# Swapping side chains on a nanobody against a HicA toxin

The target was an addiction module toxin of the HicA family.

Target sequence: MSPKLPVVSAREAVRVFERLGYEVVRQRGSHMRLLHPKDTARQPLTIPDHPTLKPGLLRKLIRDAQLDVEEFRRLLRA

Starting nanobody, numbered sequentially along the chain: EVQLQESGGGLVQAGGSLRLSCAASGRIDSDYIMGWFRQAPGKEREFVAEIELGDGSTYYADSVKGRFTISRDNAKNTVYLQMNSLKPEDTAVYYCAAQGMDEPRYDYWGQGTQVTVSS

Structure prediction before any mutation:
Amino acid sequence: MSPKLPVVSAREAVRVFERLGYEVVRQRGSHMRLLHPKDTARQPLTIPDHPTLKPGLLRKLIRDAQLDVEEFRRLLRA
Amino acid sequence: EVQLQESGGGLVQAGGSLRLSCAASGRIDSDYIMGWFRQAPGKEREFVAEIELGDGSTYYADSVKGRFTISRDNAKNTVYLQMNSLKPEDTAVYYCAAQGMDEPRYDYWGQGTQVTVSS
Repeated sequence: MSPKLPVVSAREAVRVFERLGYEVVRQRGSHMRLLHPKDTARQPLTIPDHPTLKPGLLRKLIRDAQLDVEEFRRLLRA
Repeated sequence: EVQLQESGGGLVQAGGSLRLSCAASGRIDSDYIMGWFRQAPGKEREFVAEIELGDGSTYYADSVKGRFTISRDNAKNTVYLQMNSLKPEDTAVYYCAAQGMDEPRYDYWGQGTQVTVSS
């Protein structure tokens, strides 16, 4: 069984990705662009600045960032 | 839909230079991001550089900063990667990619062009 995906805001998700070394390099309107300049296997991300991220989008962001849900949850609480 | 075609790959000695081109066709405009990725044998595909077609903003992986330059020619719908001071570790298949600015990930990919840097 997969770990349960947390319900998070865009800002909470960005904080997790920043803890991994991502940088917010641009924001246009409600969309934030994140890049990881050192670990380039972690793909660029675009995150809509919404109070609640859709579960499907969050799963894609976690995968593209080379995380799994359990690691994401741990970083969210740290 | 967007179609991408890379060119300019080849064999070069360490310290040398190459310029890659990526011609885009289809529905591409200033609301797109274009970029370069690379994949060496047995390794994960990795980000190299990207450029926003609208304002020309560029972003680079740390491993290529100061050596590689991404640029655009919007009249030709073409993006370039100037690669200077090449090292054997730059050997890879280089892929051009594109996405809309509001899309979560790169959706369009070229077939790749081989770059081989010999010592």

All structures and binding effects described here were predicted by computer, and none was measured in a lab.

## 1. Q99A

The Q99A variant was predicted to bind worse than the starting design. Gln99, in the binder's CDR3 loop, had hydrogen-bonded to target Arg33, whereas alanine has no polar side chain and found no lasting contact. The salt bridge from binder Asp55 to target Arg26 also disappeared, so both losses may have contributed.

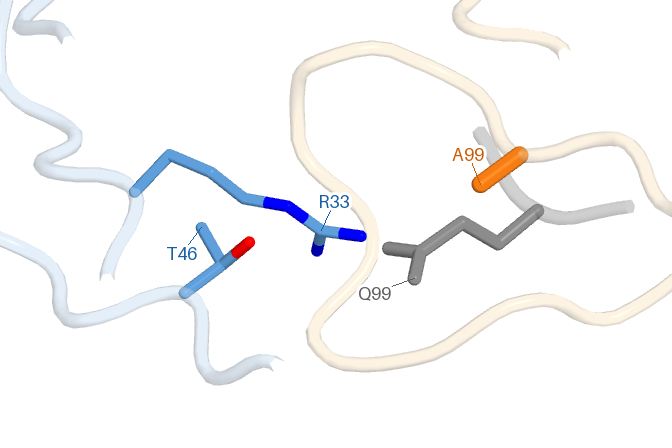
Q99A beside target Arg33 and Thr46, with the old side chain in gray, the new one in orange and target residues in blue. Each close-up shows one of several predicted models, with close polar atoms joined by dashes; the text goes by what most predictions agree on, which may be fewer bonds.

## 2. Y59M+M101Y+R105Y

Together, Y59M+M101Y+R105Y had a strongly negative predicted effect. Binder Tyr59 had rested against target Val25 and Leu35, binder Met101 against target Arg28, and binder Arg105 had formed a salt bridge with target Asp64. The variant could not be placed reliably on the target, leaving no way to single out a swap.

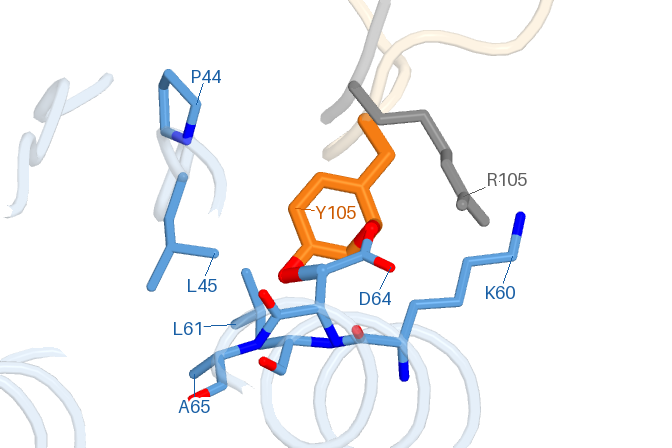
R105Y with nearby target residues, including Lys60, Leu61 and Asp64.

## 3. E50Y+Y59K

E50Y+Y59K was predicted to bind far worse, and its position on the target was uncertain. The swaps removed binder Glu50, the charge partner of target Arg33, and put a positive charge where binder Tyr59 had covered the target's nonpolar Val25 and Leu35. Either change could have been costly.

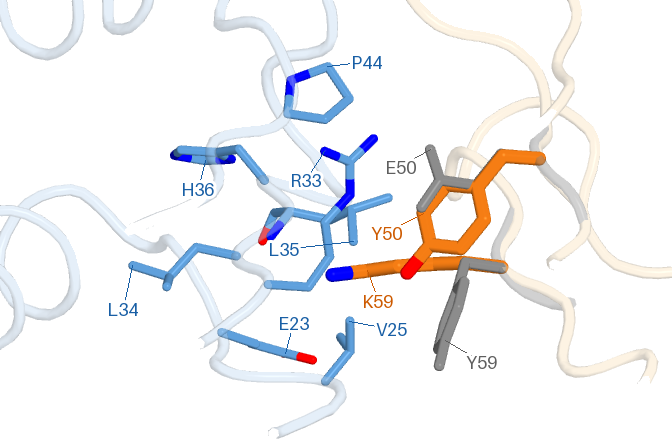
E50Y and Y59K laid onto the earlier design's pose, near target Val25, Arg33 and Leu35.

## 4. S57T

S57T left predicted binding about the same, so the starting design stayed in place. Threonine, like serine, carries a hydroxyl, and it kept the hydrogen bond from this CDR2 position to target Arg26.

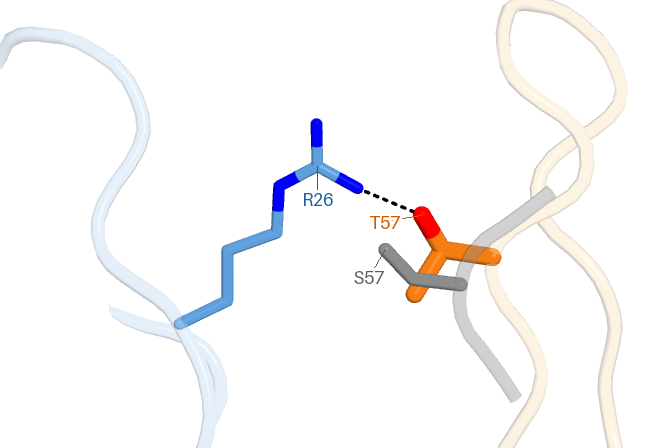
S57T next to target Arg26.

## 5. E52D+D55Y+S57I

The predicted effect of E52D+D55Y+S57I was strongly negative. All of these swaps altered partners of target Arg26, which had formed salt bridges with binder Glu52 and Asp55 and a hydrogen bond with binder Ser57. Disturbing that cluster was a plausible cause, but no trustworthy structure emerged to confirm it.

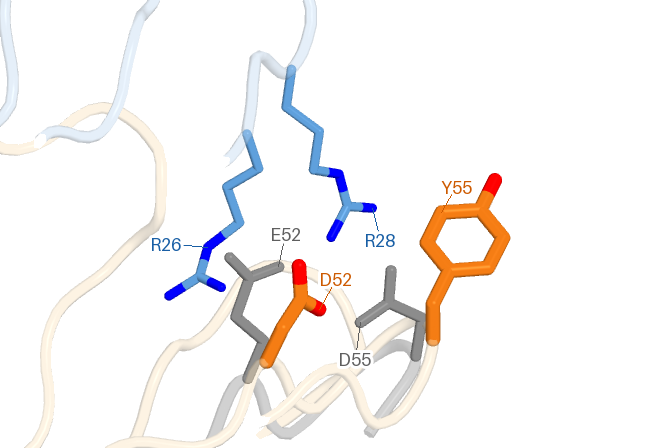
E52D and D55Y with target Arg26 and Arg28.

## 6. S57V+Y106Q+D107G

S57V+Y106Q+D107G was predicted to bind better and became the best design so far. Binder Val57 leaned against target Arg26 in place of serine's hydrogen bond. Binder Tyr106 had only grazed target Arg33 and Pro44, and its replacement had no stable contact, nor did either residue at binder position 107.

The wider interface shifted too. Binder Phe37 met target Gln43, binder Glu52 settled against target Arg26, and binder Gln99 gained a hydrogen bond to target Thr46. Meanwhile, binder Phe47 and Asp62 let go of target Leu35 and Pro37, respectively. The gain could not be assigned to any one swap.

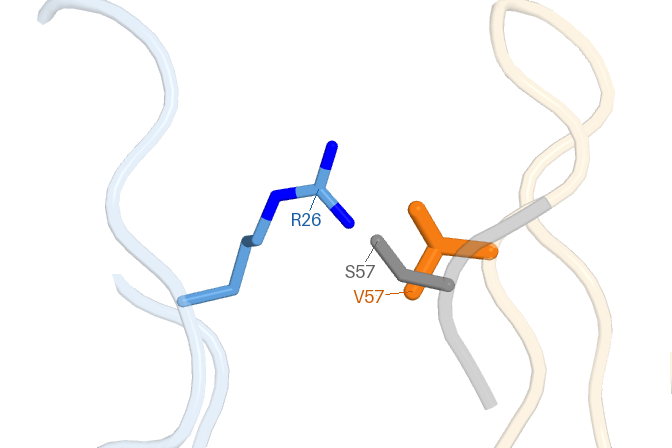
S57V beside target Arg26.

## 7. E52D+R105S

Adding E52D+R105S had a positive predicted effect, and both swaps were carried forward. The shorter Asp52 kept the binder's salt bridges to target Arg26 and Arg28, while its close packing moved from the former to the latter. Binder Arg105 had by now been lying against target Gly56 and Leu57, and serine retained the Leu57 contact. A snugger acid or less positive charge near a basic surface might have helped, but the swaps were not tested separately.

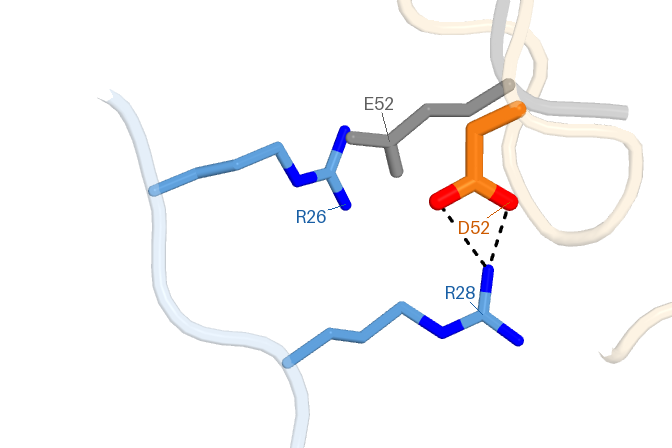
E52D with target Arg26 and Arg28.

## 8. I33A+G54L+P104A

With I33A+G54L+P104A, the nanobody was predicted to bind far worse than the best design so far. Binder Ile33 had pressed against target Arg33, and binder Pro104 against target Thr46, Pro48 and Leu57. The alanines kept none of this. Binder Leu54 reached target Arg28, but that arginine lost its backbone hydrogen bond with binder Ser30. Lost nonpolar packing and new crowding were both possible causes.

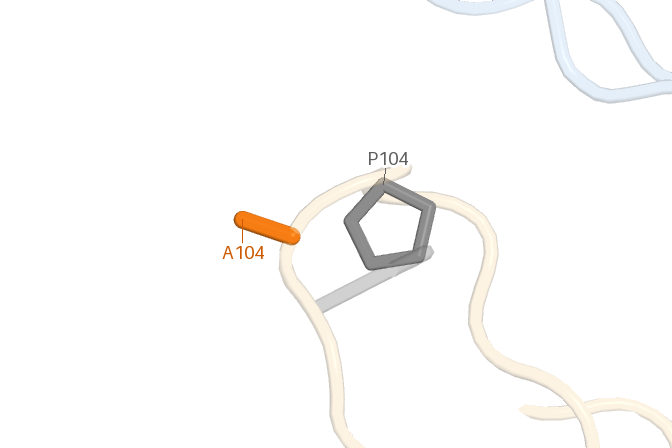
P104A, with the old binder laid onto the new pose and no target residue near enough to draw.

## 9. G54F+Q99N+M101I

G54F+Q99N+M101I had a large negative predicted effect. The shorter Asn99 lost the hydrogen bonds that binder Gln99 had made to target Arg33 and Thr46. Binder Ile101 kept the backbone hydrogen bond to target His31 but traded target Thr46 for Arg28, which binder Phe54 also touched. Given the Q99A result, losing glutamine's reach probably contributed.

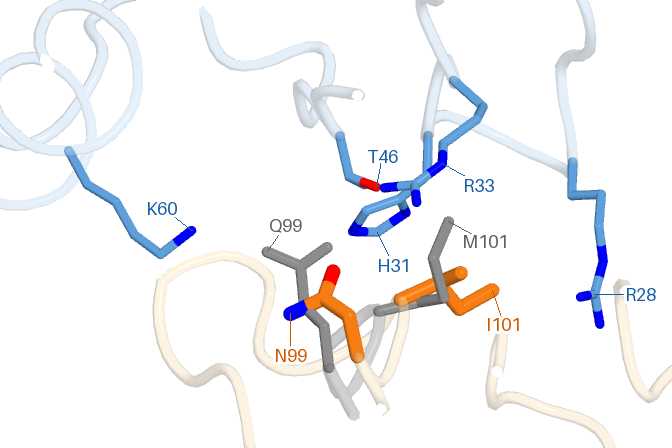
M101I and Q99N among target Arg28, His31, Arg33, Thr46 and Lys60.

## 10. G54R

On its own, G54R was predicted to bind worse. Binder Gly54 had only brushed target Arg28, while the new arginine lay against it, bringing like charges together. Binder Asp52 also lost its packing against that residue. Repulsion was a likely factor, though bulk may have mattered too, since the variants with leucine or phenylalanine here also fared poorly.

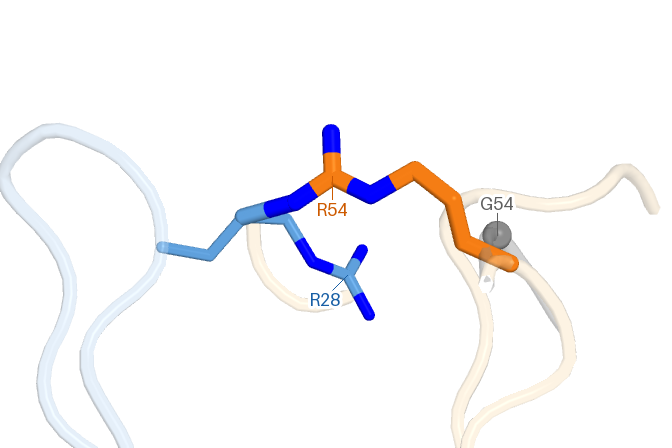
G54R next to target Arg28.

## 11. D102S

The predicted effect of D102S was neutral, and the swap was not kept. Both aspartate and serine only skimmed target His31, suggesting that this binder side chain contributed little.

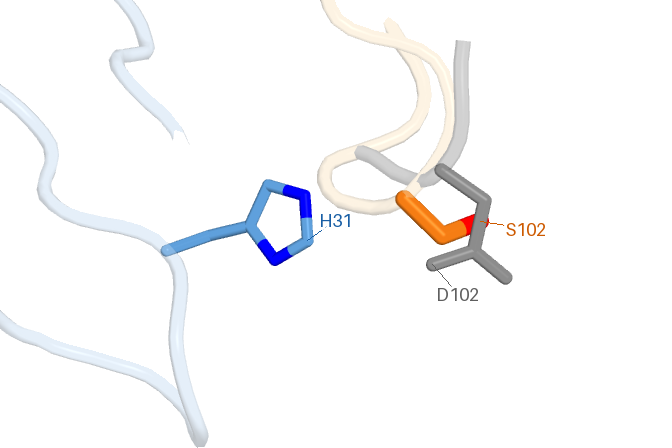
D102S beside target His31.

## 12. I33E+V57E+S105A

I33E+V57E+S105A was predicted to bind much worse. Binder Glu33 gained salt bridges to target Arg26 and Arg33, but binder Glu57 lost hold of target Arg26, and binder Ala105 hardly reached target Leu57. The links from binder Asp55 to target Arg26 and from binder Gln99 to target Thr46 also broke. Extra acids may have competed with those already serving these arginines.

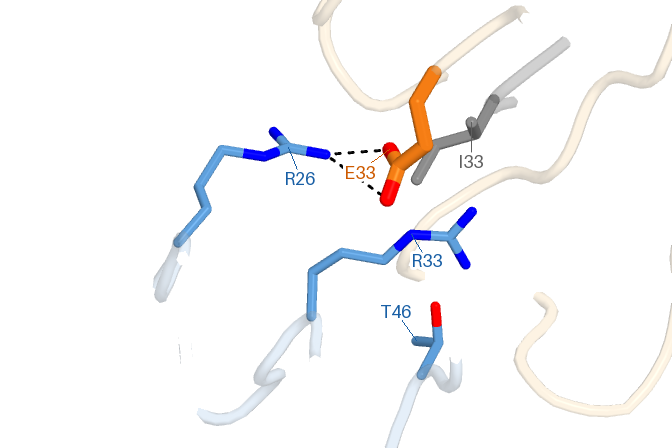
I33E with target Arg26, Arg33 and Thr46.

## 13. D55Y

The single swap D55Y had a strongly negative predicted effect. Binder Asp55 had formed a salt bridge with target Arg26, whereas tyrosine lay against target Arg28. Binder Val57 and Ser105 also lost their packing on the target. An aromatic contact was apparently a poor substitute for the charge pair, which may also help explain variant 5.

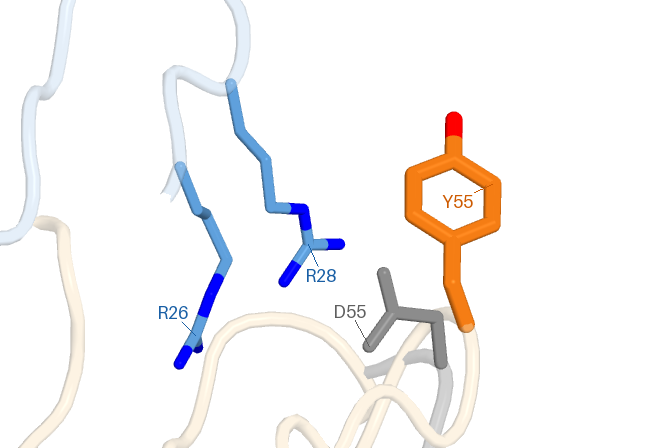
D55Y near target Arg26 and Arg28.

## 14. S30Y+D31N+S105T

Predicted binding was essentially unchanged by S30Y+D31N+S105T, so the best design so far stood. The binder's Tyr30 and Asn31, in CDR1, only grazed target Arg28, and binder Thr105 sat loosely by target Gly56, Leu57 and Lys60. The backbone hydrogen bond of binder Ser30 and the packing of binder Ser105 thus seemed dispensable.

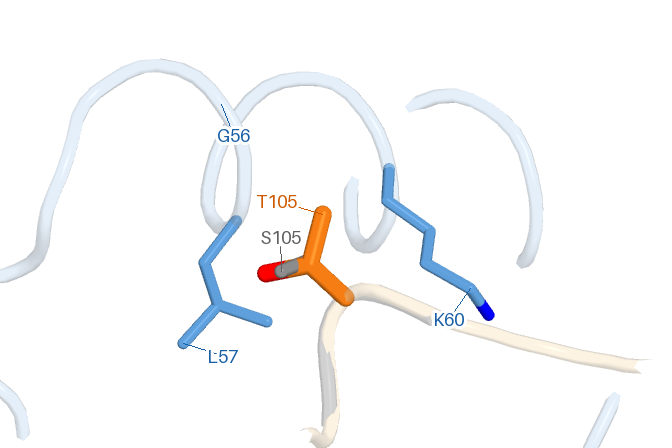
S105T with target Gly56, Leu57 and Lys60.

## 15. D52E+P104W

The D52E+P104W variant was predicted to bind far worse. Binder Glu52 still paired with target Arg26 and Arg28. The bulky Trp104, however, left the proline's seat on target Thr46 and Pro48 and lay along target Lys54, Gly56 and Leu57. Binder Gln99 also lost its hydrogen bond to target Thr46. This suggested a displaced CDR3, although undoing E52D may have added to the cost.

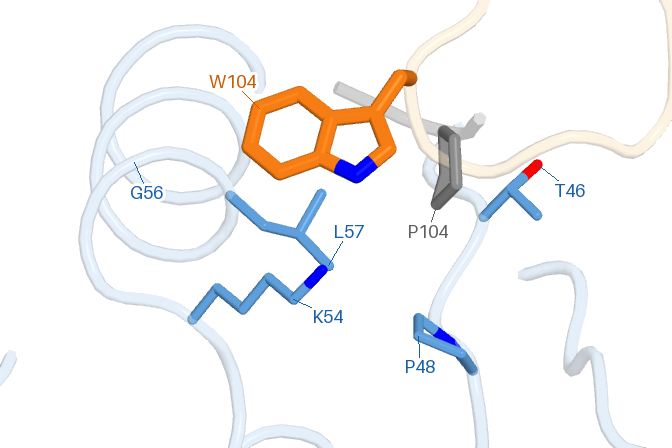
P104W among target Thr46, Pro48, Lys54, Gly56 and Leu57.

## 16. G107D

G107D had a positive predicted effect, making this the best design so far. Glycine had scarcely touched target Lys60, while aspartate formed a salt bridge with it. That attraction presumably outweighed the nearby negative charge of target Asp64 and the lost contact between binder Ser105 and target Leu57. The swap restored an original residue that had lacked a stable partner in the starting design, so its value seemed to depend on the intervening changes.

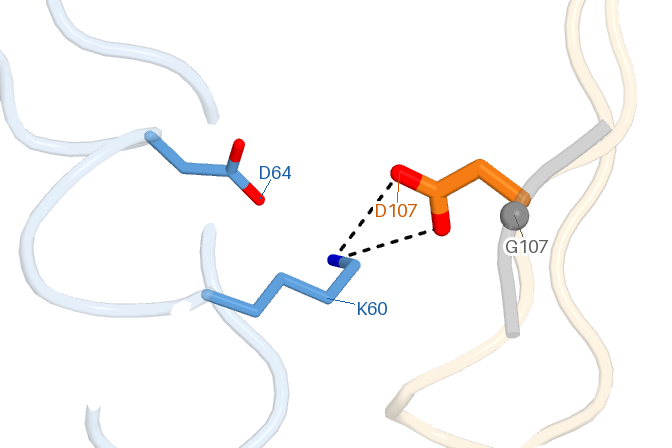
G107D with target Lys60 and Asp64.

## 17. M101F

M101F made little difference to predicted binding and was not adopted. Phenylalanine preserved methionine's backbone hydrogen bond to target His31 and its packing against target His31 and Thr46. It also reached target Arg28, but that gain may have been offset as binder Asp52 and Tyr59 lost packing on target Arg28 and Arg26, respectively.

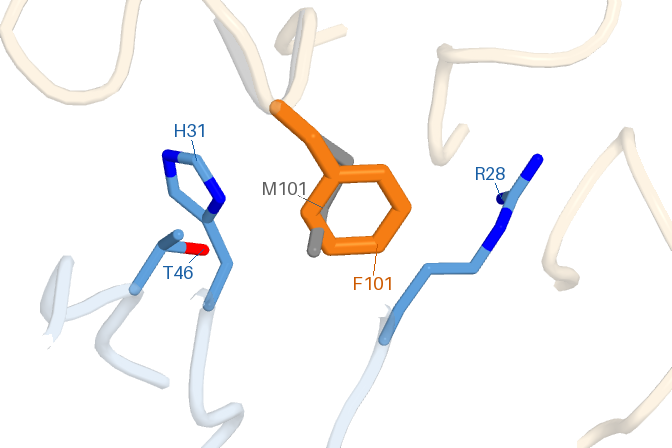
M101F beside target Arg28, His31 and Thr46.

## The final design

The best design overall was variant 16, which carried E52D+S57V+R105S+Y106Q and was predicted to bind far better than the starting nanobody.

Final sequence: EVQLQESGGGLVQAGGSLRLSCAASGRIDSDYIMGWFRQAPGKEREFVAEIDLGDGVTYYADSVKGRFTISRDNAKNTVYLQMNSLKPEDTAVYYCAAQGMDEPSQDYWGQGTQVTVSS

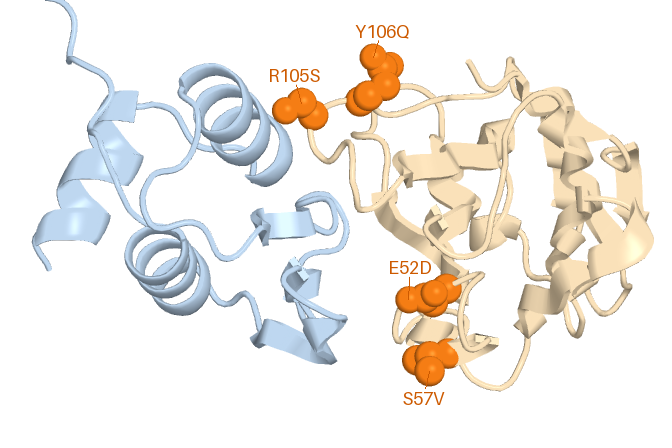
The whole final complex, with the target in pale blue, the binder in pale orange and side chains that differ from the start as orange spheres.

## What this target wants from a binder

The predictions favored well-placed acids facing the target's basic residues. Binder Glu50 paired with target Arg33, binder Asp52 with target Arg26 and Arg28, binder Asp55 with target Arg26, and binder Asp107 with target Lys60. Single swaps supported the binder's Asp55 and Asp107 most directly, along with Gln99, whose long polar side chain reached target Arg33 and Thr46.

Around those charges, the favored designs kept fitted nonpolar contacts: binder Ile33 on target Arg33, binder Val57 on target Arg26, binder Tyr59 on target Val25 and Leu35, and the compact binder Pro104 on target Thr46, Pro48 and Leu57. The evidence for these came from combined swaps. Binder position 101 accepted either methionine or phenylalanine. The framework's Phe37 and Glu44 through Phe47 held the target loop from Thr40 to Pro44, but were never varied.

The predictions argued against removing the binder's acid at 55, shortening Gln99 or placing a positive charge at 54. More tentatively, they disfavored bulk at 54, replacing Tyr59 or Pro104, and crowding further acids into positions 33 and 57, beside arginines that already had partners.